# Reading a nanobody interface, substitution by substitution

The surface covered by this binder consists mostly of loops, with exposed hydrophobic side chains beside charged ones. It belongs to a DUF5751 domain-containing protein from Metallosphaera hakonensis, and the binder is a nanobody (VHH).

Target sequence: MESLIVSANRIDRLILEQIKEELESTGISTITMTEIIHISLFAYNWSKNAFNASFIMEKLTNKLSNFPVSMIIVLFSPTMEYNGYYPECIKRDNIVLFSLGNIRKRYDGLNFIDEVRDRILDYTKKGDVCSNFP

Starting binder: EVQLVESGGGTVQPGGSLRLSCEVSGTGFEIEEMGWDRQAPGKQRELVATISSGGTTEYADSVKGRFAISRDKDKNTVYLEMNNLKPEDTAVYYCDVVYWDLRSRRFGRSWGQGTQVTVSS

Modelled complex:
Amino acid sequence: MESLIVSANRIDRLILEQIKEELESTGISTITMTEIIHISLFAYNWSKNAFNASFIMEKLTNKLSNFPVSMIIVLFSPTMEYNGYYPECIKRDNIVLFSLGNIRKRYDGLNFIDEVRDRILDYTKKGDVCSNFP
Amino acid sequence: EVQLVESGGGTVQPGGSLRLSCEVSGTGFEIEEMGWDRQAPGKQRELVATISSGGTTEYADSVKGRFAISRDKDKNTVYLEMNNLKPEDTAVYYCDVVYWDLRSRRFGRSWGQGTQVTVSS
Repeated sequence: MESLIVSANRIDRLILEQIKEELESTGISTITMTEIIHISLFAYNWSKNAFNASFIMEKLTNKLSNFPVSMIIVLFSPTMEYNGYYPECIKRDNIVLFSLGNIRKRYDGLNFIDEVRDRILDYTKKGDVCSNFP
Repeated sequence: EVQLVESGGGTVQPGGSLRLSCEVSGTGFEIEEMGWDRQAPGKQRELVATISSGGTTEYADSVKGRFAISRDKDKNTVYLEMNNLKPEDTAVYYCDVVYWDLRSRRFGRSWGQGTQVTVSS
């Protein structure tokens, strides 16, 4: 099983390193890439104080749709909104987009990196913990 | 600490031109994107133009072909050249900056105090 772990924009690299280590310890081969897209301010929703998750997911799909791996995990540093809600993650096909900003709304403590890792592991094991993006 | 100094606003006749400037200063951050918002009386704030650290520009449809955004990479200064100005361009214009805070390792966003642009005969 091969996975791509990606930061959409700049991110604390310790998060990427810990997720890579955890997935590889379970036998999943991982490739990491950073800062693969520029997230324009034009994707920002002023009334929600968050980036538009639909815009971000469309941009990611255009960039990553042909990448030859079974799963693509995308980390996005800012908050995102989707149809008036602030989901921690949304998914489309083999691409899952996690908002670190939205995770922080529920938990922003000393164990934040562990909380992010646990959410990603839940997705890799269960598959249906994220909101679907059609 | 991020500090923004805007300049270049004023009053012009329709068809006129103005150049806005915003100098971003301080330490402990790296600029990710710079841009300009505007807010006319009774209207919602809207993004006008942006330029990324890599030089990619984007514009609101209402200003394409008339406005040009640019930056001085060495000085963290962003410019907005506004040509063929129309009465509907009358607004307070705000410098809008997204930065990476090196200490907290998070994004920050700051706006200037605004500069008035008035297009009237």

Residues are numbered sequentially along each chain, not by an antibody scheme. At the start, the binder's framework and CDR loops cover the target's L41, F42, Y44 and W46, while CDR1 and CDR3 meet the target's R10 and its neighbors.

All structures and binding effects here are computed, not measured. Each design modifies the best one so far, called the reference, and is compared with it.

## 1. E32M

The computed verdict on E32M is strongly detrimental. In the reference, E32 of CDR1 forms a salt bridge with the target's R10. Methionine is similarly flexible but uncharged, so it cannot keep that pairing, and no reliable binding pose emerges.

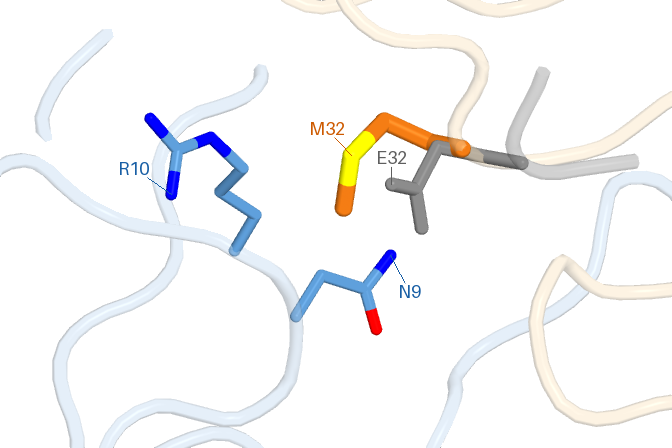
E32M near the target's N9 and R10, with the old side chain gray, the new one orange and target residues blue. Throughout, dashed lines are the polar contacts of just the one model drawn; a bond that most other predictions lack is treated as absent in the text.

## 2. E32L

With E32L, predicted association is heavily disfavored relative to the reference. Branched, nonpolar leucine offers no countercharge to the target's R10, and the binder's placement is again uncertain.

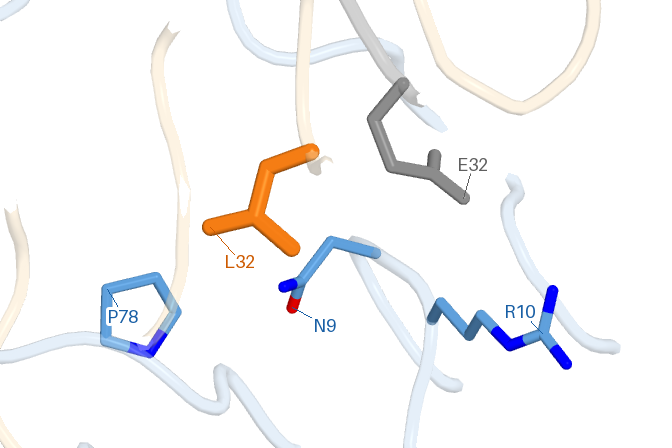
E32L with the target's N9, R10 and P78.

## 3. E32Y

The E32Y variant's predicted affinity sinks far below the reference. Tyrosine can hydrogen-bond and stack against arginine, yet the model finds no convincing pose. All three replacements remove the negative charge facing the target's R10, their likeliest shared weakness, and E32 stays.

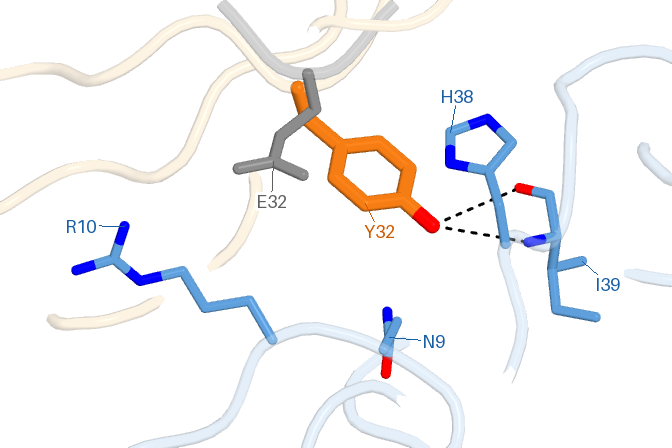
E32Y with the target's N9, R10, H38 and I39.

## 4. E58H

Modelling judges E58H detrimental. E58 in CDR2 hydrogen-bonds to the target's S40 and lies against its F42. Shorter, mostly neutral histidine may not reproduce that arrangement, though the resulting pose is too uncertain to tell.

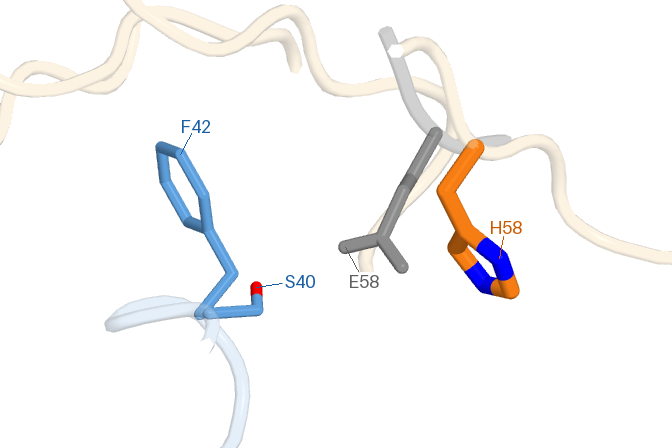
E58H beside the target's S40 and F42.

## 5. T50A

For the binder carrying T50A, predicted association is favored over the reference. Position 50 in CDR2 touches the target's L41 and F42 both before and after, so the contacts alone do not explain the gain. Plausibly, alanine fits this hydrophobic pair more comfortably without threonine's branching and hydroxyl. T50A joins the reference.

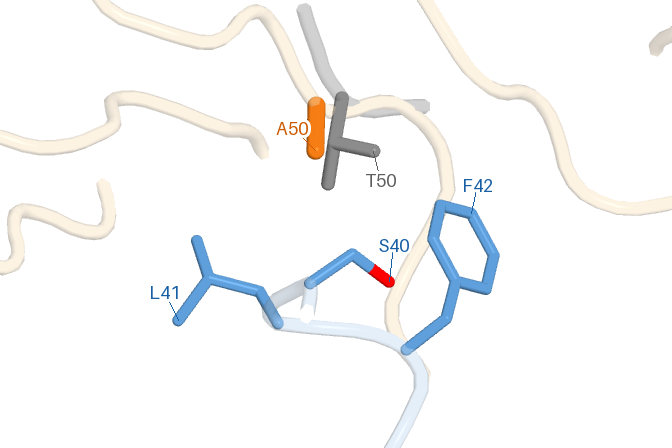
T50A with the target's S40, L41 and F42.

## 6. G35M

The G35M variant's affinity is expected to fall below the reference. G35 in CDR1 has no persistent target contact, whereas methionine reaches the target's L41. However, the binder's D37 and R45 lose the target's W46, and the binder's R109 loses the target's Y44. The added bulk may prop this part of the interface open.

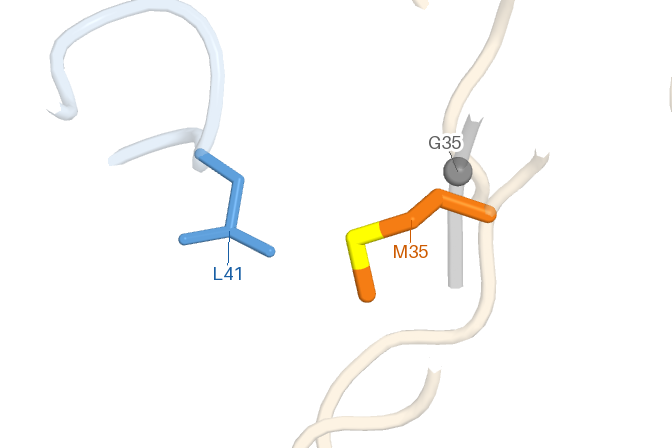
G35M beside the target's L41.

## 7. E33L

The prediction for E33L is strongly unfavorable. In the current reference, E33 of CDR1 hydrogen-bonds to the target's H38 and L41 backbone, and rests against its S40 and L41. Leucine can make neither bond, and in a shifted pose it meets the target's L41, Y44 and F51.

The binder gains contacts from E30 to the target's R10, and from L47 and D96 to the target's W46. Its R45, A50 and V98 lose the target's W46, F42 and L41, respectively. The new packing apparently cannot replace a polar anchor.

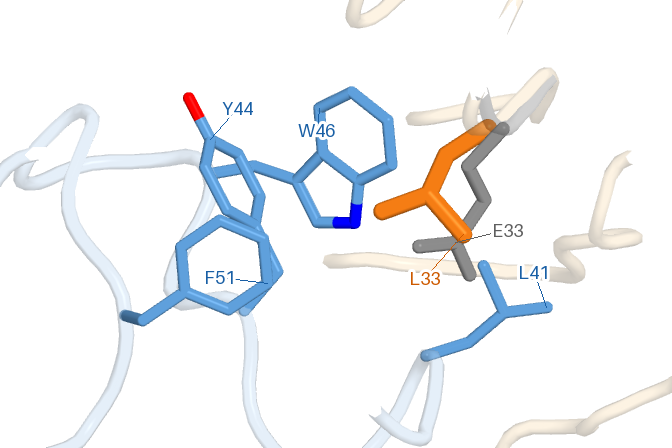
E33L with the target's L41, Y44, W46 and F51, the old binder overlaid on the new pose.

## 8. W100Q

With W100Q, modelled association is strongly disfavored against the reference. W100 in CDR3 lies across the target's R10, I11 and D12. Glutamine lacks that broad, flat surface, which may be why no dependable pose is found.

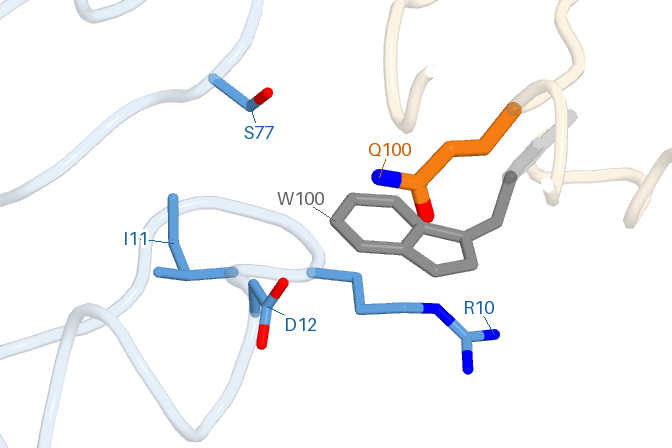
W100Q with the target's R10, I11, D12 and S77.

## 9. E33S

Predicted affinity for E33S drops below the reference. Serine still touches the target's L41 but loses both of glutamate's hydrogen bonds. The binder's E32 also loses its salt bridge to the target's R10, and the binder's W100 leaves the target's D12. Together with E33L, this suggests that the position needs both reach and hydrogen-bond acceptors.

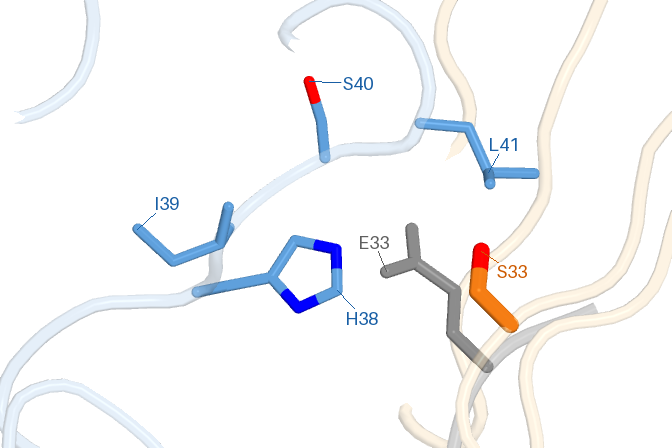
E33S with the target's H38, I39, S40 and L41.

## 10. A50F

A50F is computed to be highly detrimental. Phenylalanine contacts the same target residues as alanine, L41 and F42. Although it matches their hydrophobic chemistry, the order of alanine, then threonine, then phenylalanine suggests that space is limiting.

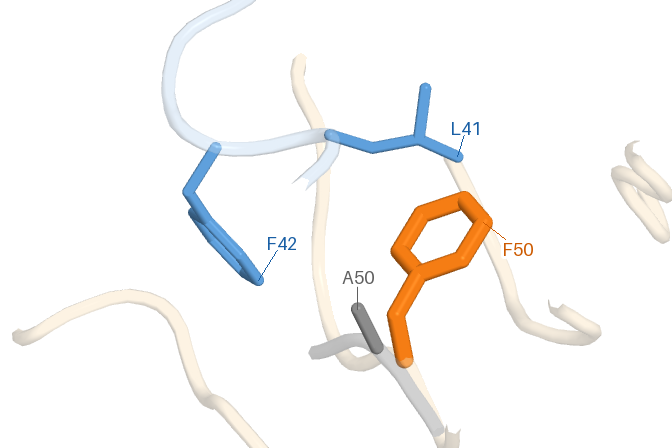
A50F against the target's L41 and F42.

## 11. G35F

For the G35F binder, predicted association is far less favorable than for the reference. The ring reaches the target's L41 and W46, which glycine does not. Meanwhile the binder's D37 and R45 lose W46, and its F107 loses the target's P78. As with methionine, a new side chain seems to displace established contacts.

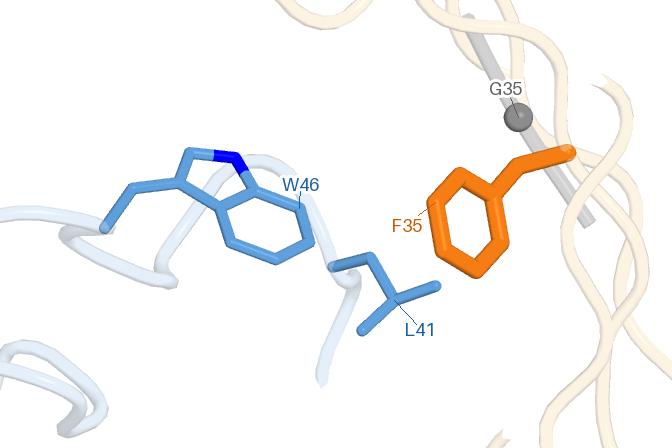
G35F with the target's L41 and W46.

## 12. R106V

The R106V variant is expected to bind more weakly than the reference. R106 in CDR3 lies along the target's R104, close to a like charge, but also forms a salt bridge with the target's D108. Valine only grazes R104 and loses the bridge. Relieving the repulsion apparently does not repay those losses.

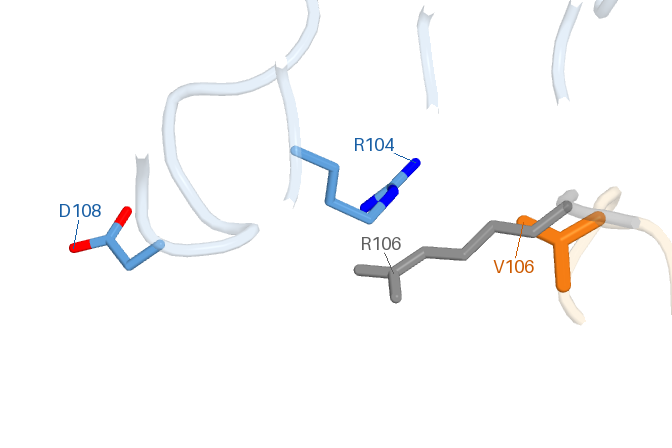
R106V with the target's R104 and D108.

## 13. G35R

The modelled effect of G35R is severely detrimental. Arginine brings bulk and charge close to the target's hydrophobic L41, and no trustworthy pose results. All three replacements for glycine are large, so crowding is a plausible common cause.

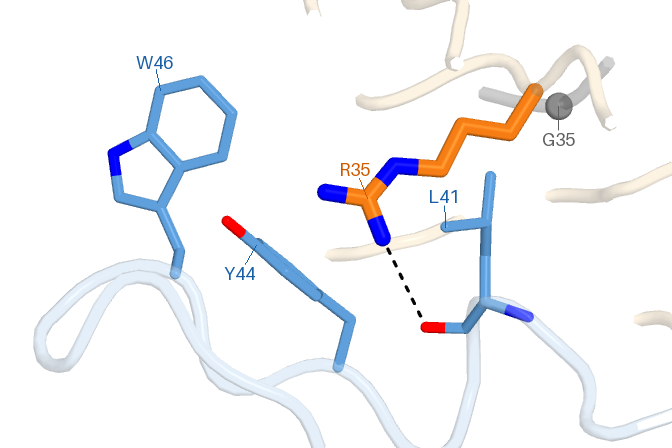
G35R with the target's L41, Y44 and W46.

## 14. E30D

With E30D, computed association is favored over the reference. Both acids form a salt bridge from CDR1 to the target's R10, so the contact is unchanged in kind. Aspartate is one methylene shorter and may hold the pairing with less loss of flexibility. E30D is carried forward.

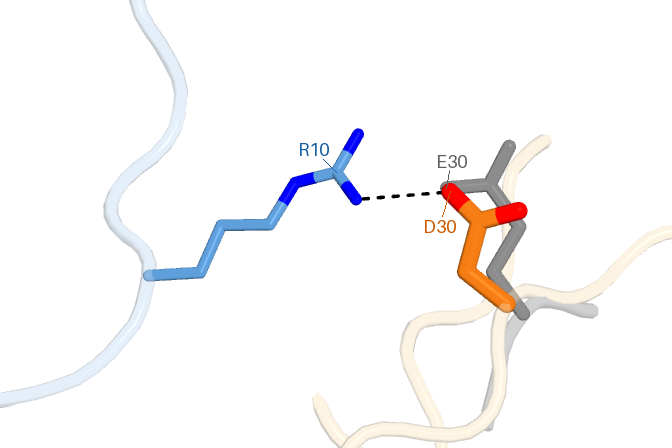
E30D beside the target's R10.

## 15. V98Y

The V98Y variant's predicted affinity rises above the reference. V98 in CDR3 touches the target's L41. Tyrosine keeps this contact and extends to the target's F51, probably burying more hydrophobic surface.

The binder's D30 now also packs against the target's R10, while the binder's E32 loses its salt bridge there. That bridge is therefore not required in every design. V98Y enters the reference.

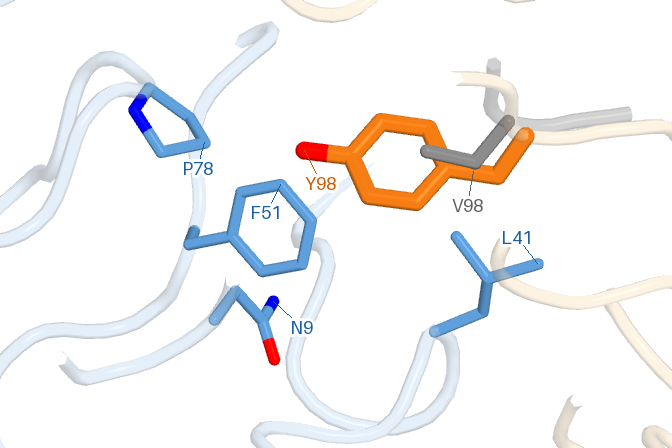
V98Y with the target's N9, L41, F51 and P78.

## 16. F107W

The computed verdict on F107W is strongly detrimental. F107 in CDR3 nestles among the target's N9, R10, S77 and P78. Tryptophan adds a hydrogen bond to the R10 backbone but loses S77. Elsewhere, the binder's A50 gains contact with the target's L41, and the binder's D30 stops packing against R10. The larger ring may fit poorly despite its extra bond.

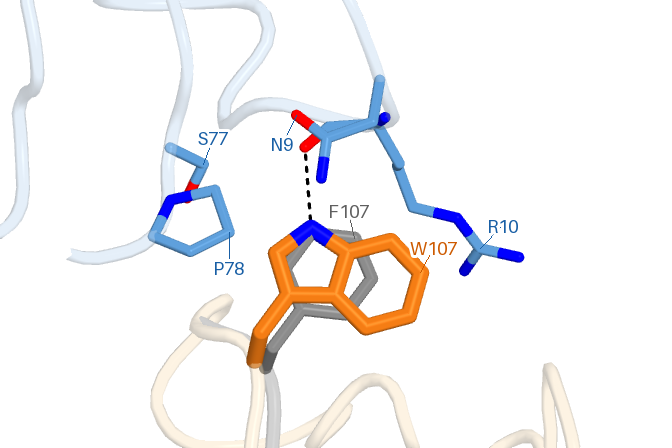
F107W among the target's N9, R10, S77 and P78.

## 17. W100Y

For the binder carrying W100Y, predicted association falls well short of the reference. Tyrosine keeps no lasting target contact where tryptophan spans the target's R10, I11 and D12, and the pose shifts.

The binder's E32 regains its bridge to R10 and its Y98 reaches the target's P78, but its D30 loses packing on R10 and its D37 and R45 leave the target's W46. Given the glutamine result, tryptophan's size and shape seem to matter beyond aromaticity alone.

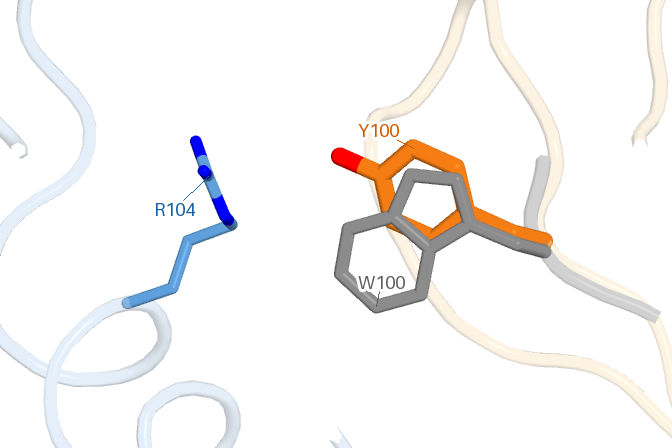
W100Y and the target's R104, with the old binder overlaid on the new pose.

## 18. A50Q

The A50Q variant's expected affinity slips below the reference. Like alanine in this background, glutamine touches the target's F42. The binder's E32 recovers its bridge to the target's R10 and its E33 packs against the target's H38, while its D30 loses packing on R10. These exchanges do not clearly explain the decline, but every larger residue tried here does worse than alanine.

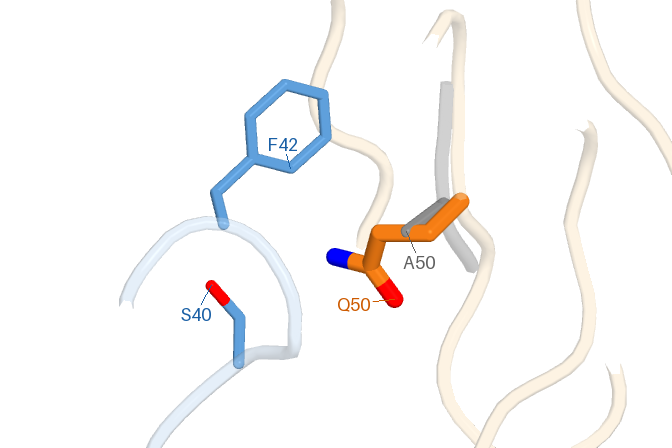
A50Q beside the target's S40 and F42.

## What the predictions favor

The best design combines E30D + T50A + V98Y. It is predicted to bind far better than the starting nanobody, with a confidently modelled interface.

Final binder: EVQLVESGGGTVQPGGSLRLSCEVSGTGFDIEEMGWDRQAPGKQRELVAAISSGGTTEYADSVKGRFAISRDKDKNTVYLEMNNLKPEDTAVYYCDVYYWDLRSRRFGRSWGQGTQVTVSS

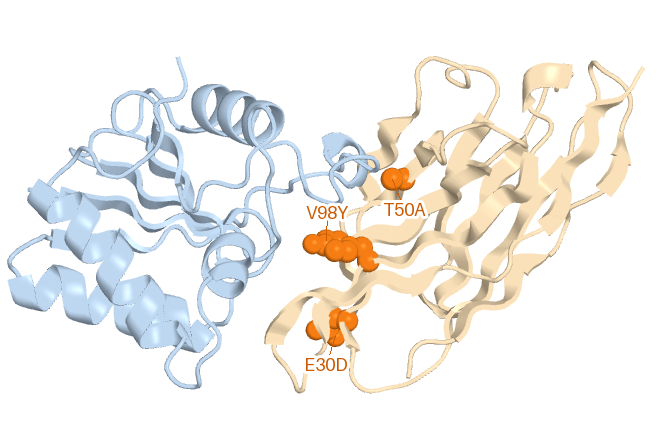
The final complex, with the target pale blue, the binder pale orange and side chains that differ from the start shown as orange spheres.

Around the target's L41, F42 and F51, the predictions favor carefully sized packing from the binder: alanine at 50, tyrosine at 98 and glycine left at 35. The binder's glutamates at 33 and 58 supply hydrogen bonds to the target's H38, S40 and L41 backbone. Its D37, R45, R109 and W111, none of them varied here, cover the target's W46.

Around the target's R10, the models prefer an acidic CDR1, with aspartate at 30 and glutamate retained at 32, although the latter was only varied in the starting design. In CDR3, they favor tryptophan at 100, phenylalanine at 107 and arginine over valine at 106, while the binder's R105 pairs with the target's D12.

The predictions argue against adding bulk at binder positions 35 and 50, neutralizing the binder's interface glutamates, or treating aromatic residues as interchangeable. A new contact is best judged together with the contacts it displaces.